Substitutions at a nanobody interface with a Eubacteriales protein

The starting design is a nanobody (VHH) that sits against its target using all three CDR loops and a face of its framework. The target is a large polyvalent protein associated domain-containing protein from Eubacteriales, and the sequence shown may be one domain of it. Every interface here is generated by a model, and every effect on binding is predicted from those structures rather than measured.

Target sequence: MRELLVDTCTGEEEDGTAHSFQYYILVDEMELGGGLSCESYGVKVAGPDGEEASVPNITVSVERIDQLLELLRRNCVSPVTLRDVVLDWL

Starting nanobody: QVQLVETGGGLVQPGGSLRLSCTASGFTSDYSLMYWVRQAPGKGLEWLSEIAWRTGTISYADSVKGRFTISRDNAKNTLYLQMNSLQPDDTAVYFCAKAVVDSGSDITAKTYWGQGTQVTVSS

Modelled complex:
Amino acid sequence: MRELLVDTCTGEEEDGTAHSFQYYILVDEMELGGGLSCESYGVKVAGPDGEEASVPNITVSVERIDQLLELLRRNCVSPVTLRDVVLDWL
Amino acid sequence: QVQLVETGGGLVQPGGSLRLSCTASGFTSDYSLMYWVRQAPGKGLEWLSEIAWRTGTISYADSVKGRFTISRDNAKNTLYLQMNSLQPDDTAVYFCAKAVVDSGSDITAKTYWGQGTQVTVSS
């Protein structure tokens, strides 16, 4: 499985706490049997202090995973909230 | 036992139409994407269209937009692909797939595939 950094979100919360999140496309190869395979895409968010979360193998569509990553970056989604955002997007 | 079963493939003349069906059984999660892919002779898999099962959000690949329509019947757990204006290069095995996201303690996704149904467009 490969991880490709595609975007970041940085900022400061109302209490002055800084954050920096990195957004990755996860790329895996999925086998169907009979010698057929395709790339499968997921997402990862990494934050400060080694905080991270991922959901691999969400879709085989590059266009759809790009839409999800844009939503994650636009809303500055943190590792803690990634799961809920993905589930709501499904 | 989870299962996806495709039906509706066959031989059709250029310009013709077919409707594919994919019936899902044994699945317990609402968090899924269902989608259609195809494999033309000598080529890799091509994603065609998908529907987010819970939200109903629909997407199409540019190659089929305007000609193919994805839809579903939740009561029958069935996904459909209406294919219009078929041409010889639409000849392929068409697969239904369901990517299920488990909402448990560790979020994971697993994709299930049907057996495929052959579509042949030839005069």
């Amino acid at each position: 499985m490969r991880e490709l950094l595609v975007d970041t979100c940085t900022g400061e919360e109302e209490d002055g706490t800084a954050h920096s999140f990195q957004y990755y496309i996860l790329v895996d190869e999925m086998e169907l049997g009979g010698g057929l395979s395709c790339e499968s895409y997921g997402v990862k968010v990494a934050g400060p202090d080694g905080e991270e979360a991922s959901v691999p193998n969400i879709t085989v569509s590059v266009e759809r995973i790009d839409q999800l990553l844009e939503l994650l970056r636009r809303n500055c989604v943190s590792p803690v909230t990634l799961r809920d955002v993905v589930l709501d997007w499904l | 036992q989870v299962q996806l079963v495709e039906t509706g493939g066959g031989l059709v003349q250029p310009g013709g139409s077919l409707r594919l069906s994919c019936t899902a059984s044994g699945f317990t999660s609402d968090y899924s994407l269902m989608y259609w892919v195809r494999q033309a002779p000598g080529k890799g898999l091509e994603w065609l269209s998908e529907i987010a099962w819970r939200t109903g959000t629909i997407s199409y690949a540019d190659s089929v937009k305007g000609r193919f329509t994805i839809s579903r019947d939740n009561a029958k757990n069935t996904l459909y692909l209406q294919m219009n204006s078929l041409q010889p290069d639409d000849t392929a095995v068409y697969f239904c797939a369901k990517a299920v996201v488990d909402s448990g303690s560790d979020i994971t996704a697993k994709t299930y595939w049907g057996q495929g149904t052959q579509v042949t467009v030839s005069s």

Numbering is sequential along each chain, with no antibody scheme applied. The nanobody's framework residues Gln39, Leu45, Phe95 and Trp113 cover a patch of target strand residues, Met30, Leu32, Leu36 and Cys38, while its Tyr35 and Trp47 meet target Val60. CDR2 forms salt bridges from Glu50 to target Arg64 and from Arg54 to target Asp88. CDR1 and CDR3 gather around Leu87 and Leu90 at the target's C-terminal end, and CDR3 also reaches target Arg83.

Round 1. What does p.Glu50Tyr, in CDR2, do to the starting design?

Prediction: Predicted affinity decreases sharply. The nanobody's Glu50 hydrogen bonds to target Thr59 and lies against target Arg64, pairing with its positive charge. Tyrosine is larger and neutral, so it cannot keep that salt bridge. This is a likely cause, although the variant cannot be placed reliably on the target. The starting design stays.

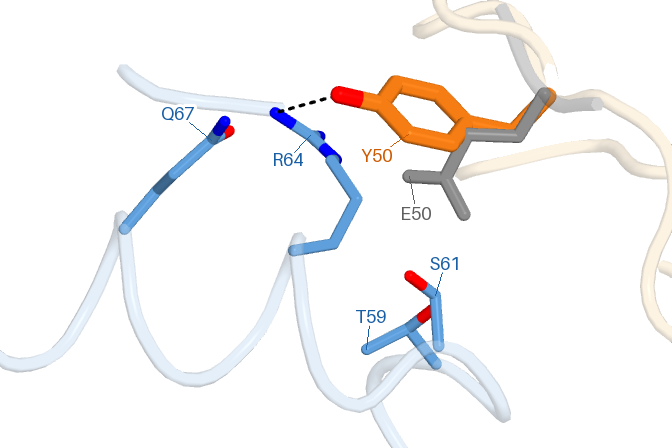
The p.Glu50Tyr site, with the old side chain in gray, the new one in orange, and target Thr59, Ser61, Arg64 and Gln67 in blue. Only one of the repeated predictions is pictured each time, with dashes for its possible hydrogen bonds; the discussion ignores those that don't recur across predictions.

Round 2. How does the design respond to p.Ser103Thr in CDR3?

Prediction: The modelled interface is essentially unchanged, and serine stays. Both residues rest against target Leu87 and hydrogen bond to target Arg83 through their own backbone. That bond needs no particular side chain, which may be why the extra methyl group matters so little.

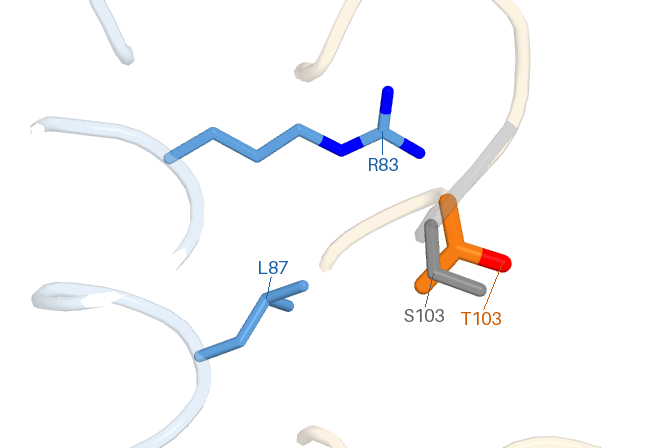
The p.Ser103Thr substitution beside target Arg83 and Leu87.

Round 3. What follows from combining p.Val101Ile and p.Ser103Ala in CDR3?

Prediction: Predicted affinity holds about level, and neither substitution is kept. Isoleucine covers target Leu87 and Leu90 as valine does, preserving a hydrophobic match. Alanine only grazes target Arg83, without serine's backbone hydrogen bond or its contact with target Leu87. The effects may each be small, or they may cancel.

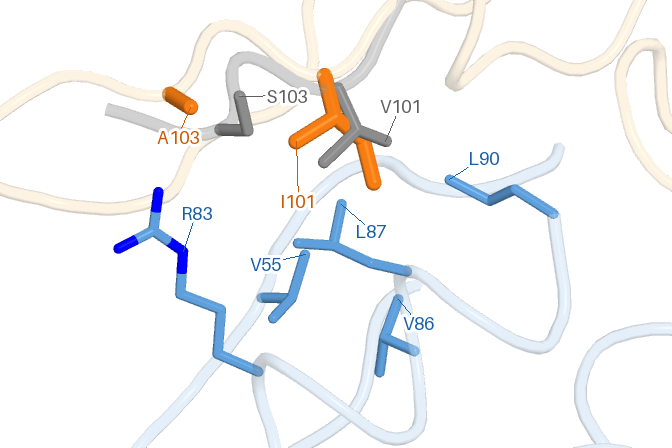
The p.Val101Ile and p.Ser103Ala substitutions with target Val55, Arg83, Val86, Leu87 and Leu90.

Round 4. What is the effect of p.Thr57Asp in CDR2?

Prediction: Little change in affinity is expected, so threonine remains. Both the old and new residues merely brush target Arg64. Aspartate could in principle pair with that arginine, but no salt bridge appears, suggesting that a nearby opposite charge is not enough without suitable geometry.

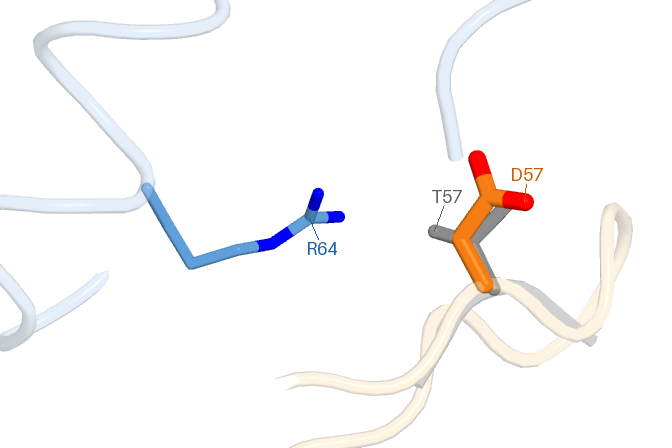
The p.Thr57Asp substitution near target Arg64.

Round 5. How does CDR2 respond to p.Thr55Tyr together with p.Thr57Trp?

Prediction: The modelled interface deteriorates severely, and both threonines stay. The nanobody's Thr55 leans on target Trp89, while its Thr57 lies at the fringe of target Arg64. The variant has no dependable binding position. Large aromatic rings may crowd this loop, but neither substitution can be blamed separately.

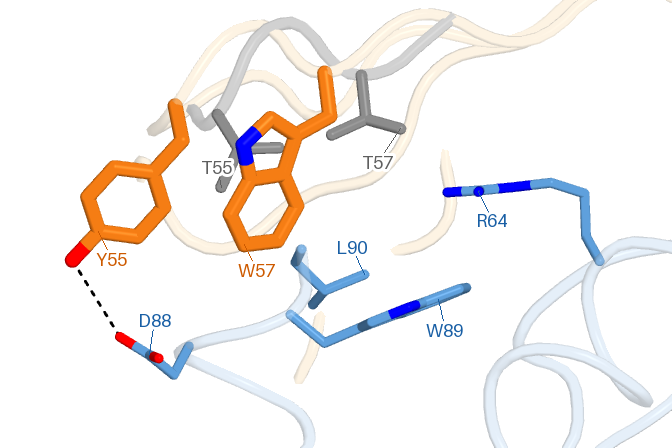
The p.Thr55Tyr and p.Thr57Trp substitutions with target Arg64, Asp88, Trp89 and Leu90.

Round 6. What happens with p.Tyr31Asn in CDR1?

Prediction: This substitution is expected to reduce affinity and is dropped. The nanobody's Tyr31 lies against Leu87 on a target helix. Where asparagine would sit is uncertain, but a short polar amide is probably a poor replacement for a broad ring covering a leucine.

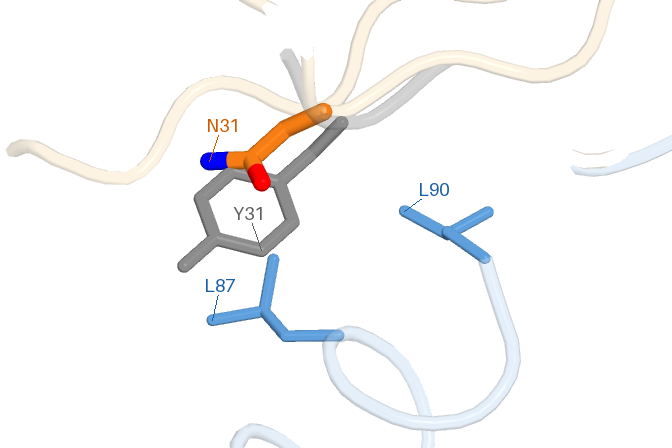
The p.Tyr31Asn substitution beside target Leu87 and Leu90.

Round 7. How does p.Glu50Asn in CDR2 compare with the best design so far?

Prediction: Predicted affinity decreases greatly, so glutamate is retained. Its links to target Thr59 and Arg64 give way to an arrangement too uncertain to interpret. Since small asparagine and large tyrosine both fare badly, the missing negative charge is a more economical explanation than bulk.

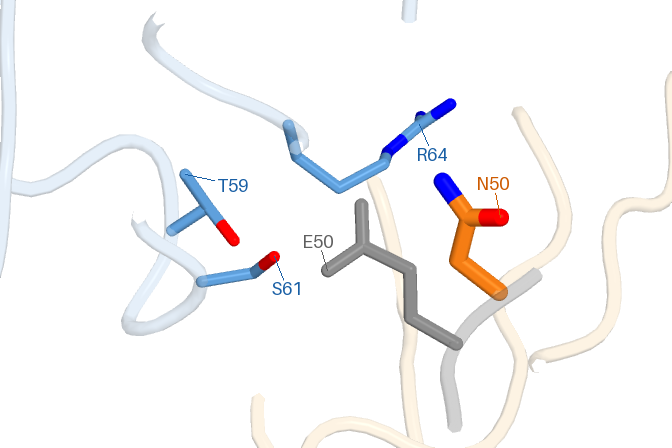
The p.Glu50Asn substitution with target Thr59, Ser61 and Arg64.

Round 8. What comes of p.Leu33Phe in CDR1?

Prediction: A large reduction in affinity is expected, and leucine stays. It nestles against target Ile58 and Leu90, whereas the phenylalanine variant finds no convincing fit. Both side chains are hydrophobic, so the difficulty probably lies in the size and rigid shape of the ring.

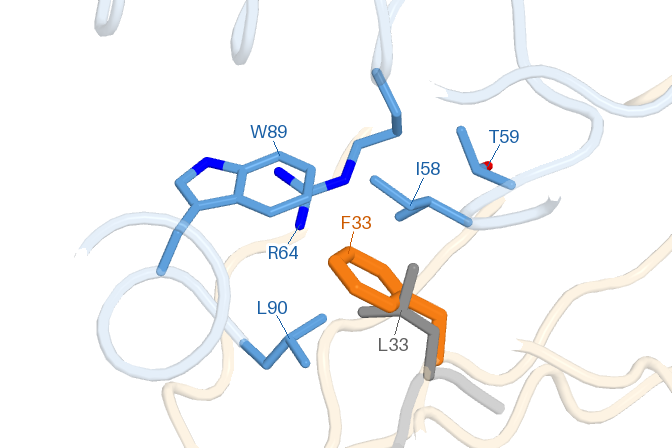
The p.Leu33Phe substitution among target Ile58, Thr59, Arg64, Trp89 and Leu90.

Round 9. What comes of p.Ile107Phe in CDR3?

Prediction: Predicted affinity increases, and this variant becomes the best design so far. Isoleucine contacts target Val55, Arg83 and Leu87; phenylalanine keeps Arg83 and Leu87 but leaves Val55. The backbone hydrogen bonds from nanobody Ser103 and Gly104 to target Arg83 also disappear. These losses suggest that the loop shifts, but they do not explain the gain.

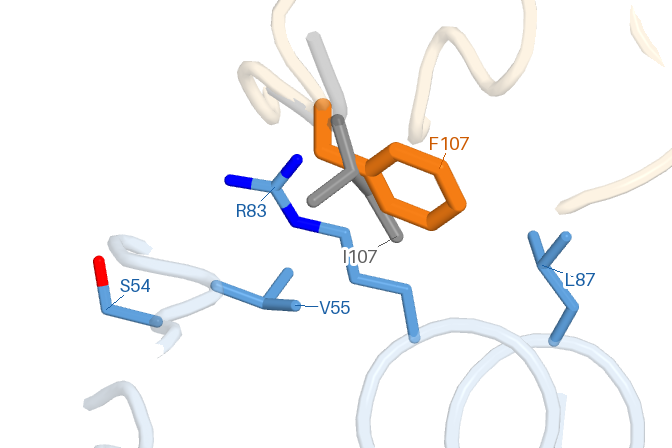
The p.Ile107Phe substitution with target Ser54, Val55, Arg83 and Leu87.

Round 10. With Phe107 now in the nanobody, what does p.Tyr31Leu in CDR1 do?

Prediction: The modelled interface deteriorates greatly, and tyrosine is kept. Its ring still meets target Leu87 in the best design so far, while the leucine variant cannot be positioned with confidence. Taken with the asparagine result, this suggests that the site depends on tyrosine's reach or shape, which hydrophobic character alone does not supply.

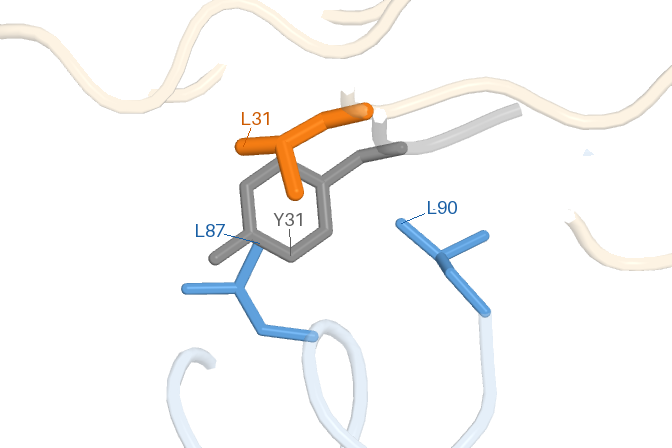
The p.Tyr31Leu substitution beside target Leu87 and Leu90.

Round 11. What is the joint effect of p.Thr55Trp and p.Ser59Glu in CDR2?

Prediction: Together they are expected to reduce affinity steeply, and neither is carried forward. In the best design so far, nanobody Thr55 rests on target Leu90, with a hydrogen bond between their backbones, and nanobody Ser59 touches target Arg64. The new contacts are unresolved. Glutamate might seem suited to the arginine, but its own effect is not isolated. As in round 5, a bulky residue at nanobody position 55 is a plausible but unproven cause.

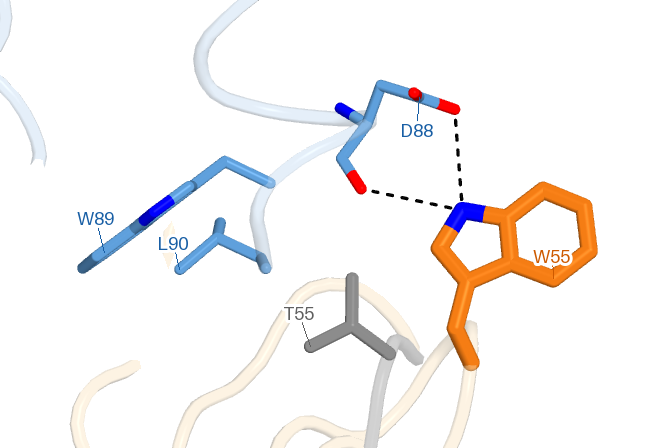
The p.Thr55Trp substitution with target Asp88, Trp89 and Leu90.

Round 12. How does the design fare with p.Arg54Glu in CDR2?

Prediction: There is a large decrease in predicted affinity, so arginine stays. It only skims target Leu87 and Leu90 in the best design so far, and the variant has no trustworthy placement, so direct contacts explain little. In the starting design, however, this arginine forms a salt bridge with target Asp88. A glutamate here may be repelled by that acidic neighbor.

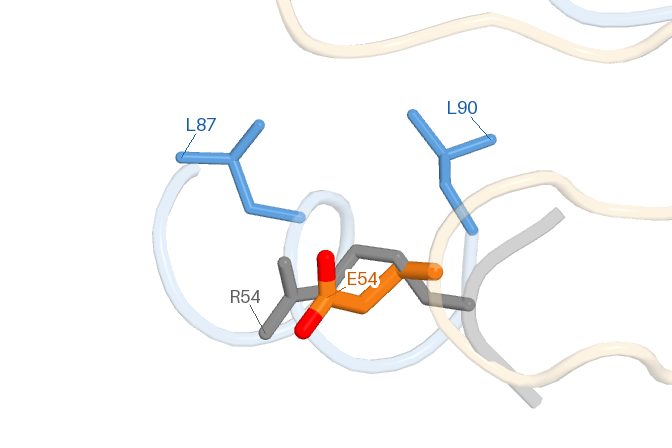
The p.Arg54Glu substitution near target Leu87 and Leu90.

Round 13. What results from p.Ser32Arg in CDR1?

Prediction: The modelled interface deteriorates badly, and serine remains. It makes only glancing contact with target Leu90, and no clear binding arrangement emerges with arginine. A long, charged side chain may fit poorly beside that leucine or disturb CDR1 itself. A lightly contacting position does not necessarily have room to spare.

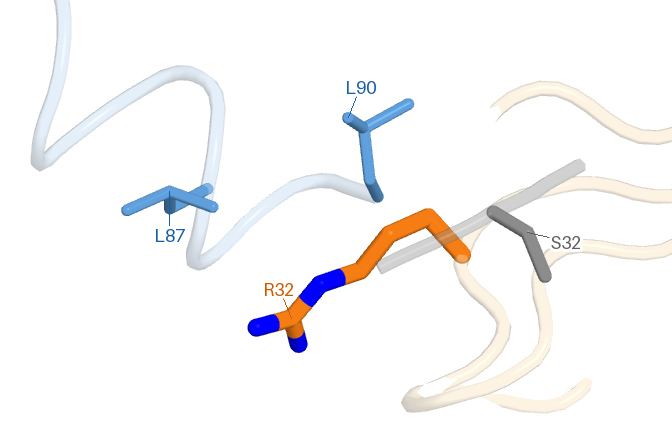
The p.Ser32Arg substitution near target Leu87 and Leu90.

Round 14. What happens when p.Ser103Ala and p.Phe107Gly are made together in CDR3?

Prediction: The pair is expected to enhance affinity, and both substitutions enter the best design so far. Beforehand, nanobody Ser103 touches target Leu87, and nanobody Phe107 lies against target Arg83 and Leu87. Afterward, the alanine has no persistent target contact and the glycine scarcely reaches Arg83. The nanobody's Ala109 also draws back from target Asn57.

The contacts do not account for this gain. Since both phenylalanine and glycine appear in improved designs, loop conformation may matter more than packing at nanobody position 107. Neither substitution earns the credit alone, because round 3 tests p.Ser103Ala with a different partner in a different background.

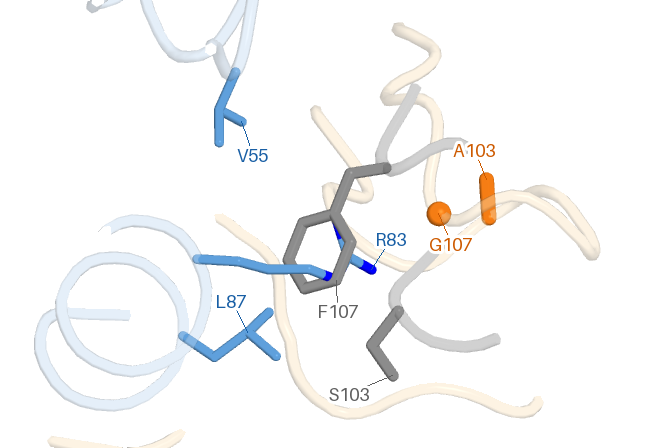
The p.Phe107Gly and p.Ser103Ala substitutions with target Val55, Arg83 and Leu87.

Round 15. In the nanobody carrying Ala103 and Gly107, what does p.Ala109Thr in CDR3 do?

Prediction: The modelled interface improves, and the substitution is kept. Alanine is only just in touch with the target's loop residues Pro56 and Asn57. Threonine hydrogen bonds to the backbone of Pro56 and fits against Asn57. Its hydroxyl group and modest extra bulk probably turn a marginal contact into a useful one.

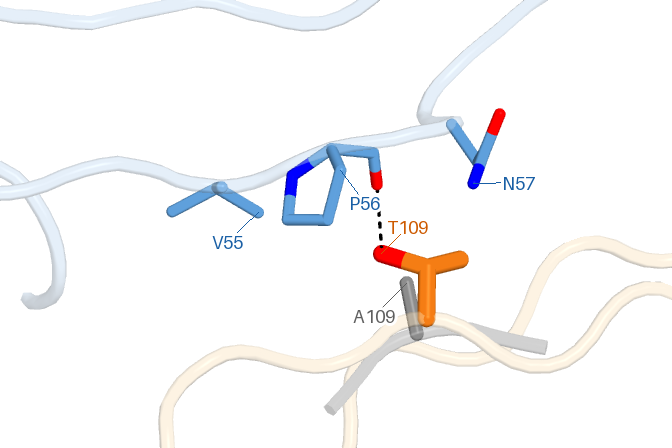
The p.Ala109Thr substitution with target Val55, Pro56 and Asn57.

Round 16. What follows from p.Tyr31Ser in CDR1 combined with p.Ala52Trp in CDR2?

Prediction: Predicted affinity decreases drastically, and both substitutions are discarded. The nanobody's Tyr31 covers target Leu87 and its Ala52 sits against target Leu90, but the variant's contacts cannot be established. Losing the tyrosine fits the outcomes of rounds 6 and 10, and tryptophan may overfill the alanine's space. Their separate shares are unknown.

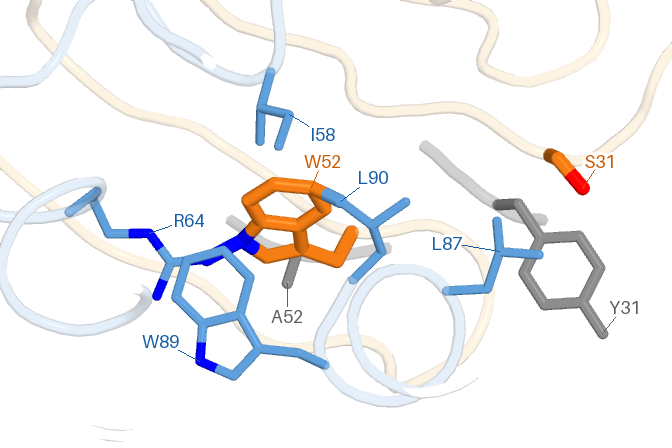
The p.Ala52Trp and p.Tyr31Ser substitutions with target Ile58, Arg64, Leu87, Trp89 and Leu90.

The best design overall is the one from round 15, which differs from the start by p.Ser103Ala, p.Ile107Gly and p.Ala109Thr. Its predicted affinity is far higher than that of the start, and its interface is modelled with confidence. In this model, the backbones of nanobody Asp102 and Ala103 hydrogen bond to target Arg83, and nanobody Leu33 rests on target Trp89.

Final nanobody: QVQLVETGGGLVQPGGSLRLSCTASGFTSDYSLMYWVRQAPGKGLEWLSEIAWRTGTISYADSVKGRFTISRDNAKNTLYLQMNSLQPDDTAVYFCAKAVVDAGSDGTTKTYWGQGTQVTVSS

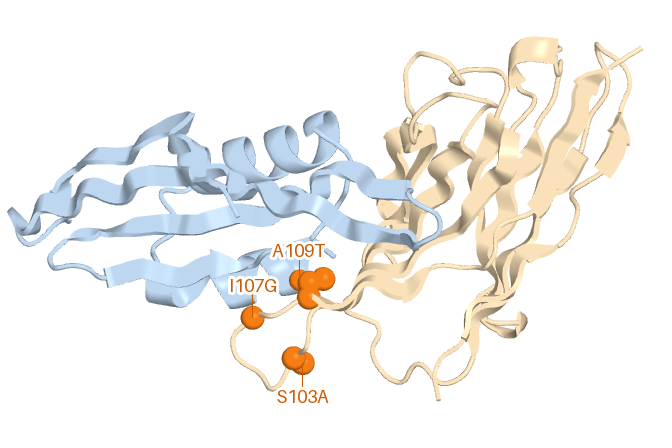
The whole final complex, with the target in pale blue, the nanobody in pale orange, and the side chains that differ from the start as orange spheres.

Against this target, the predictions favor a binder that covers the hydrophobic C-terminal residues Leu87, Trp89 and Leu90 with closely sized side chains. On the nanobody, that means tyrosine at 31, leucine at 33, valine or perhaps isoleucine at 101, and probably small residues at 52 and 55. They also favor complementary charges, with nanobody Glu50 facing target Arg64 and Thr59, and nanobody Arg54 near target Asp88. The largely hydrophobic contacts from nanobody Tyr35, Gln39, Leu45, Trp47, Phe95, Thr111 and Trp113 to the target's strands and Val60 loop appear in both the starting and final designs, though no round tests them.

In CDR3, the predictions favor a small hydrogen-bonding side chain, threonine, at 109 to meet the backbone of target Pro56, along with alanine at 103 and glycine at 107 as a pair. They disfavor neutralizing nanobody position 50, reversing the charge at 54, removing the ring at 31, and placing phenylalanine at 33 or arginine at 32. Large aromatics at nanobody positions 52, 55 and 57 also look unfavorable, although that evidence comes only from paired substitutions.